A binder for this site on the acyl-coenzyme A thioesterase THEM4, from a candidate-phylum bacterium, had to cover valine, isoleucine and proline side chains while satisfying the charged groups and exposed backbone lying among them. Burying such a mixed surface is costly if polar atoms lose water without gaining a partner. The binder was a nanobody, and both chains are numbered sequentially, without an antibody numbering scheme. All structures and rankings were computational predictions, and none was measured in an assay.

Target sequence: MDESKLSDDHFCFACGGRNRQGLRIRFEYPEPGRCRAVWTPEKRFQGWKGILHGGIISTLLDEALAHARGAEGRGAGEAAVTAEMTVRFKKPVQIGIPVVLEGRVVSARGRLIECLSTLRDGEGNELASASGKLVKCS

Starting nanobody: QVQLVESGGGLVRPGGSLRLSCAASGSSRRFDLMGWYRQAPGKQRELVARIAENGYTQYADSVKGRFTISRDNAKNAVYLQMNSLKPEDTAVYYCNATLLSPPITRYWGQGTQVTVSS

In the starting model, the binder's CDR2 followed the target loop from Q94 to I97, and L33 in CDR1 rested against the target's P98. In CDR3, L100 covered the target's V38, P98 and V100, while P102 met its E28 and R36. The binder's Y37, R50 and R106 gathered around the target's E123. Each round introduced mutations into the parent sequence, the best design up to that point, and was ranked against it.

The first round, L33N/A52S/P102E, ranked far worse. All three mutations made nonpolar side chains polar, including those at the target's P98 and E28. Lost hydrophobic contact or charge repulsion may have contributed, but the complex could not be modelled reliably and no single cause could be assigned.

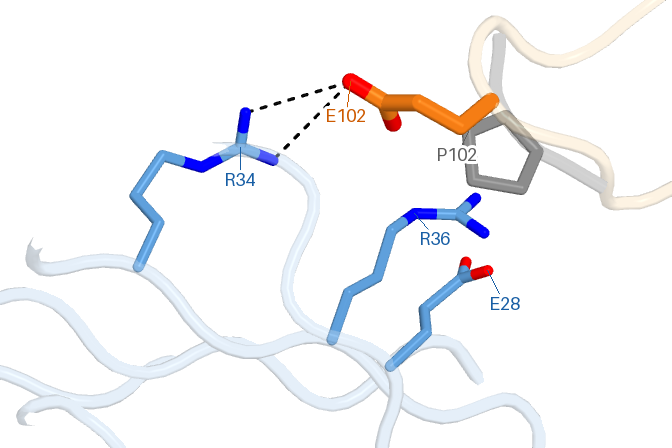
P102E near the target's E28, R34 and R36, with the old side chain in gray, the new one in orange and target residues in blue. Here and below, any dashes link polar atoms that lie close in one sampled model; some don't hold up in repeat predictions, and the text doesn't count them.

P102W alone ranked better and became the parent sequence. The tryptophan kept contact with the target's R36 and exchanged E28 for P30, plausibly because a broad aromatic face suits both proline and arginine. The binder's R106 also gained a hydrogen bond to the target's G122 backbone.

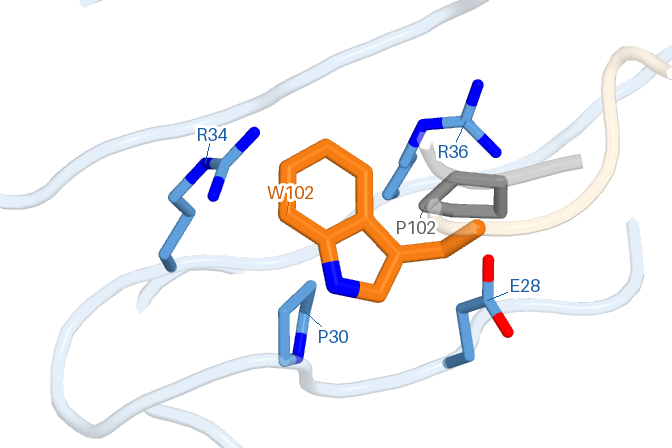
P102W with the target's E28, P30, R34 and R36.

S101E/W102P/R106K ranked far worse. The restored proline gave up the target's P30, the glutamate only grazed its V38, and the binder's L100 lost contact with G122. The lysine kept the hydrogen bond to the target's G122 and added a salt bridge to E123, evidently too little to compensate.

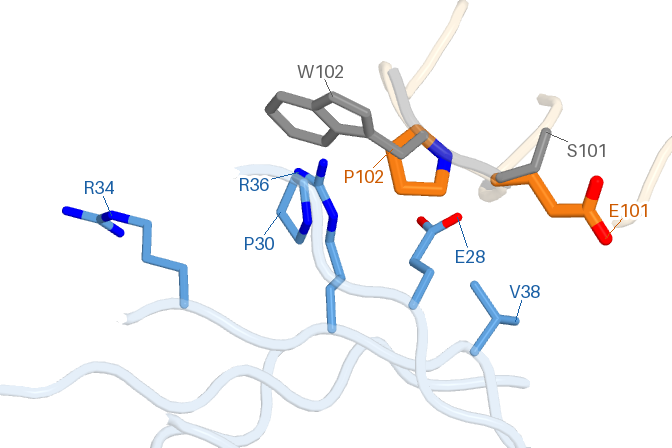
W102P and S101E with the target's E28, P30, R34, R36 and V38.

With L33Y, the design ranked far worse. Leucine had contacted only the target's P98, whereas tyrosine also reached I97 and G122 and hydrogen-bonded to the P98 backbone. These added contacts did not explain the result, although the larger ring may have been difficult to accommodate.

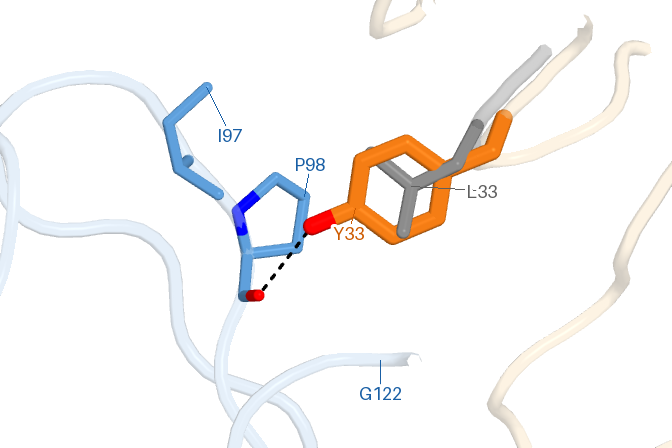
L33Y with the target's I97, P98 and G122.

The next round combined N54K/W102P/R106Q and ranked far worse. Lysine lost the asparagine's hydrogen bond to the target's G96 backbone, proline again relinquished P30, and glutamine only brushed G122 and E123. The binder's L100 also lost a backbone hydrogen bond to the target's R36. With losses in both CDR2 and CDR3, individual effects could not be separated.

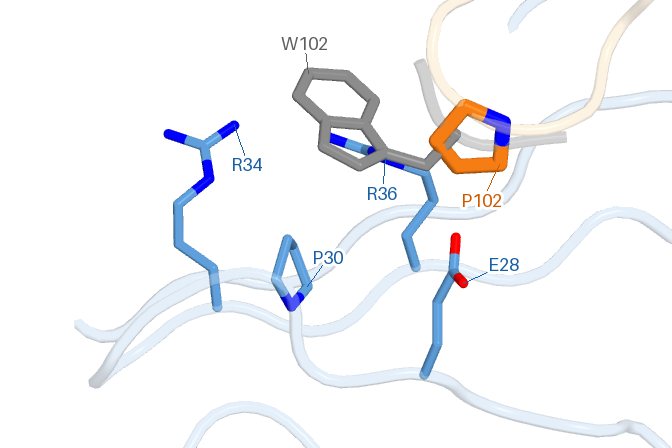
W102P with the target's E28, P30, R34 and R36.

Y56K, in CDR2, ranked worse. Tyrosine had lain across the target's I95 and G96, while lysine shifted to G96 and I97. A flexible, charged chain was probably a poorer cover for this stretch of loop than a flat ring.

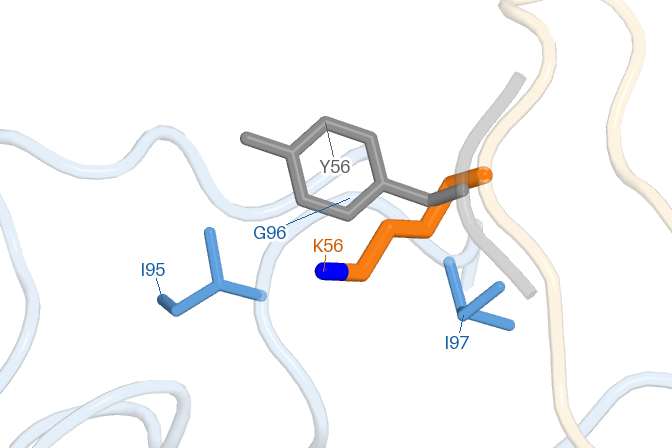
Y56K with the target's I95, G96 and I97.

S101E on its own left the ranking essentially unchanged. Like the serine, the glutamate made only glancing contact with the target's R36 and formed no salt bridge, while the binder's T57 lost its backbone hydrogen bond to the target's Q94. This suggested that the glutamate alone had not caused the fall seen with S101E/W102P/R106K. The parent sequence was retained.

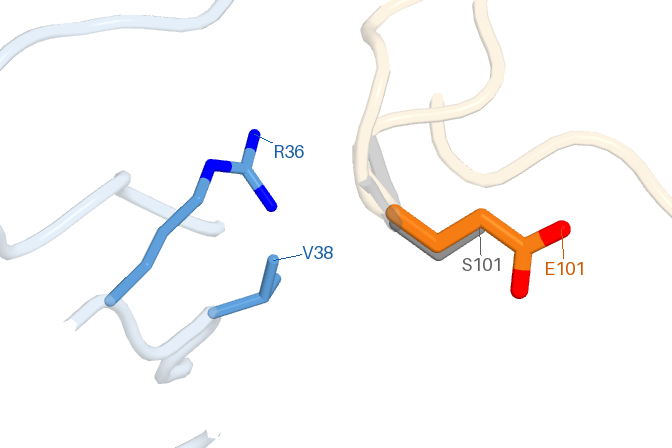
S101E with the target's R36 and V38.

The Q58I variant ranked worse. Glutamine had touched the target's Q94 and I97 and hydrogen-bonded to Q94, but isoleucine retained only I97. The neighbouring T57 of the binder lost its bond to Q94 as well, so the polar amide appeared to help secure this end of CDR2.

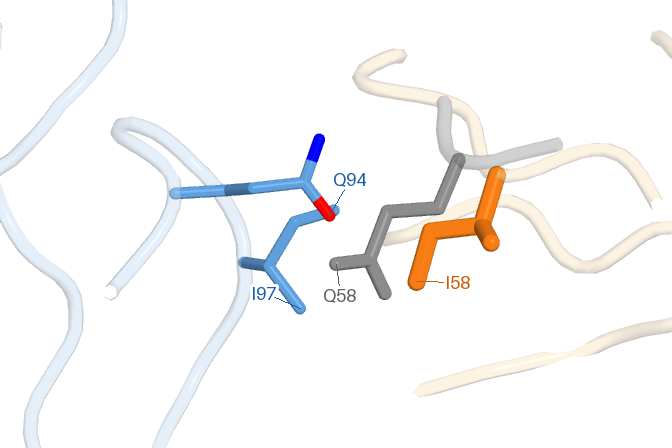
Q58I with the target's Q94 and I97.

L100I also ranked worse. Isoleucine still met the target's V38 and P98, but lost G122 and the backbone hydrogen bond to R36. Elsewhere, the binder's W102 moved from the target's P30 to V100, and CDR2 lost contacts with Q94 and I97, although the binder's R106 gained a salt bridge to E123. Branching closer to the backbone may have altered how the whole nanobody sat.

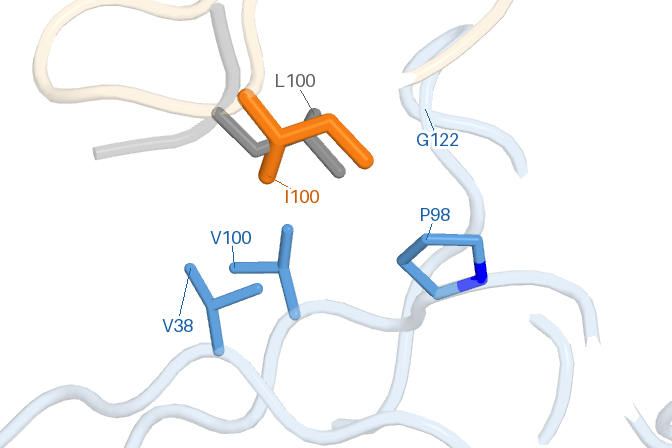
L100I with the target's V38, P98, V100 and G122.

D32V, in CDR1, ranked far worse. The aspartate had scarcely reached the target's P98, yet with valine there was no dependable model of the complex. Direct contacts did not account for this, and a role in maintaining the binder's loop shape remained conjecture.

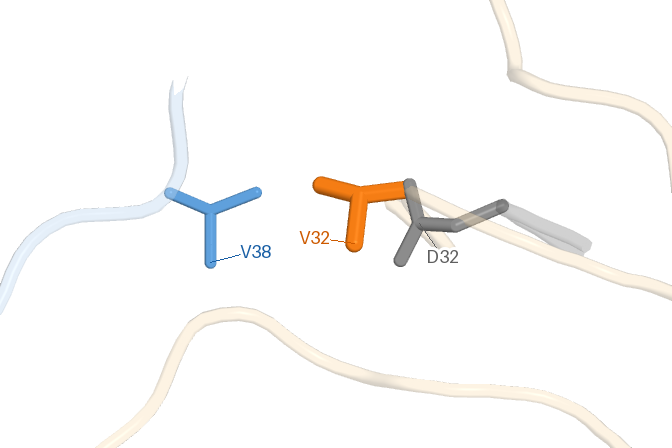
D32V with the target's V38.

Introducing L100P gave a design that ranked far worse. The prediction no longer settled on a binding arrangement. Proline lacks a backbone NH, restricts the chain and has less reach than leucine, any of which could have disturbed the hydrogen bond to the target's R36 or the contacts with V38, P98 and G122.

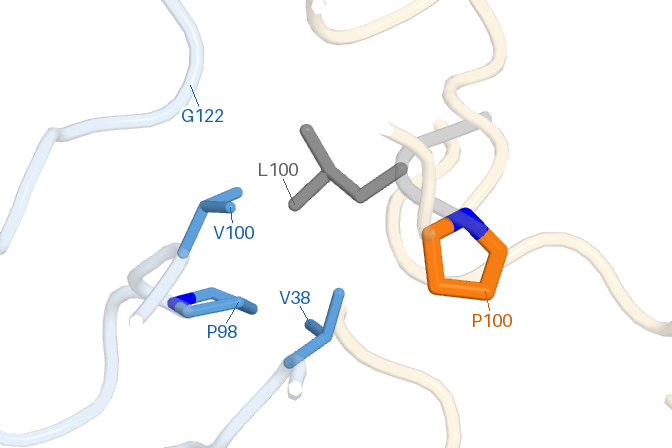
L100P with the target's V38, P98, V100 and G122.

S101T ranked better and joined P102W in the parent sequence. Where serine had merely skimmed the target's R36 and V38, threonine formed a backbone hydrogen bond to R36, perhaps because its branched side chain favored a suitable local conformation. The binder's L100 and R106 both left the target's G122, and R106 formed a salt bridge with E123.

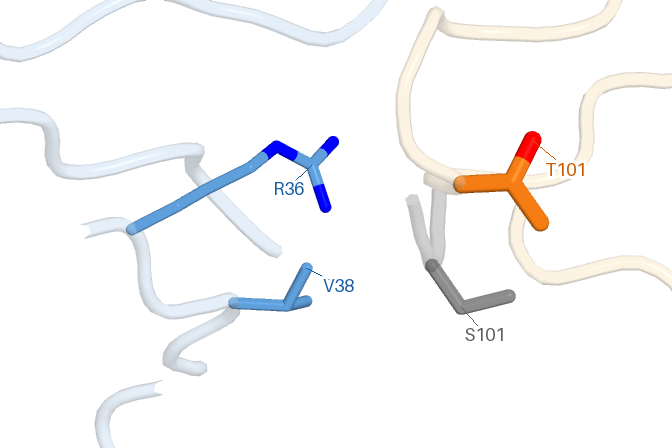
S101T with the target's R36 and V38.

Against this new parent sequence, Y56I ranked worse. Like lysine, isoleucine contacted the target's G96 and I97 and abandoned I95. Hydrophobicity alone therefore seemed insufficient, which pointed to the shape or reach of the tyrosine.

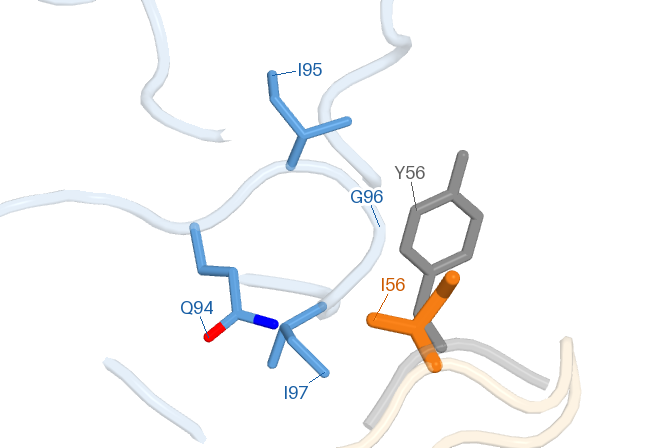
Y56I with the target's Q94, I95, G96 and I97.

N54T/T101W/W102Y ranked worse. The new threonine preserved the hydrogen bond to the target's G96, and the tyrosine kept P30 and R36 while adding a backbone hydrogen bond to E28. The tryptophan spread over the target's E28, A37 and V38 but gave up the bond to R36. Despite further gains at the target's I97 and G122, the binder's R106 disengaged from E123. Lost polar interactions may have outweighed the extra packing, though no mutation could be singled out.

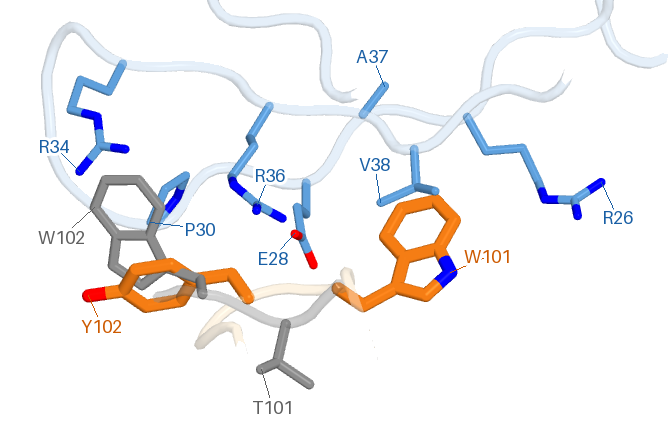
W102Y and T101W with the target's R26, E28, P30, R34, R36, A37 and V38.

R50N/W102P/P103E ranked better and was adopted. The asparagine at 50 made no persistent contact, and both R50's and R106's salt bridges to the target's E123 disappeared. The backbone hydrogen bond to the target's R36 passed from the binder's T101 to P102, while I104 newly engaged the target's V100 and G122. The binder's E103 came only loosely into contact with R36, where proline had made no stable contact. A repositioned CDR3 may explain the gain, but the credit belonged to the combination.

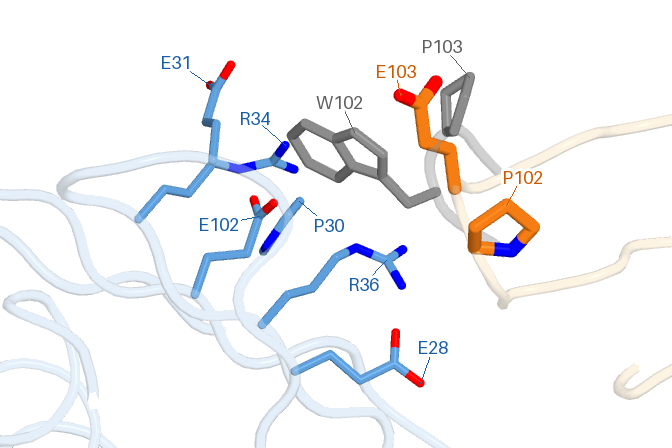
W102P and P103E with the target's E28, P30, E31, R34, R36 and E102.

This design was the best overall. It differed from the start by R50N/S101T/P103E, ranked far better than the starting nanobody, and had a confidently predicted interface.

Final nanobody: QVQLVESGGGLVRPGGSLRLSCAASGSSRRFDLMGWYRQAPGKQRELVANIAENGYTQYADSVKGRFTISRDNAKNAVYLQMNSLKPEDTAVYYCNATLLTPEITRYWGQGTQVTVSS

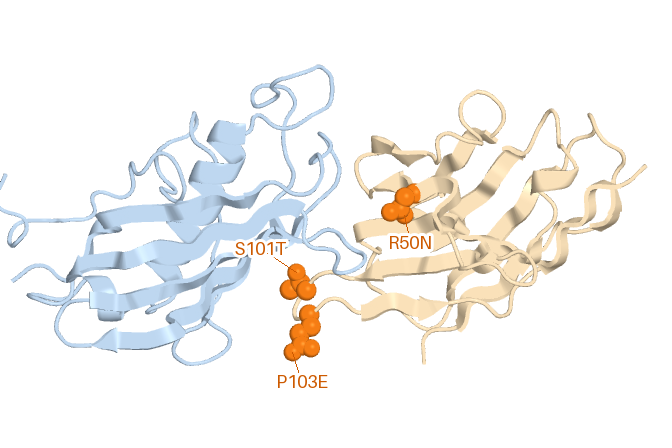
The final complex, with the target in pale blue, the binder in pale orange and side chains that differ from the start as orange spheres.

Taken together, the predictions favored a hydrophobic core in which the binder's L33 and L100 covered the target's P98, with L100 extending to V38 and V100 and I104 meeting V100 and G122. Along the target's Q94 to I97 loop, they favored an aromatic residue at binder position 56, a hydrogen-bonding glutamine at 58, and a small polar residue at 54 able to bond to the G96 backbone. The target's R36 was held through backbone hydrogen bonds from CDR3. There, threonine was preferred to serine at 101, and tryptophan to proline at 102 as a single mutation, although proline served well alongside N50 and E103. The binder's Y37 and R106 stayed in contact with the target's E123, but a salt bridge was not required. The predictions argued against tyrosine at binder position 33, valine at 32, lysine or isoleucine at 56, isoleucine at 58, and isoleucine or proline at 100, and against treating added contacts as sufficient evidence of a better design.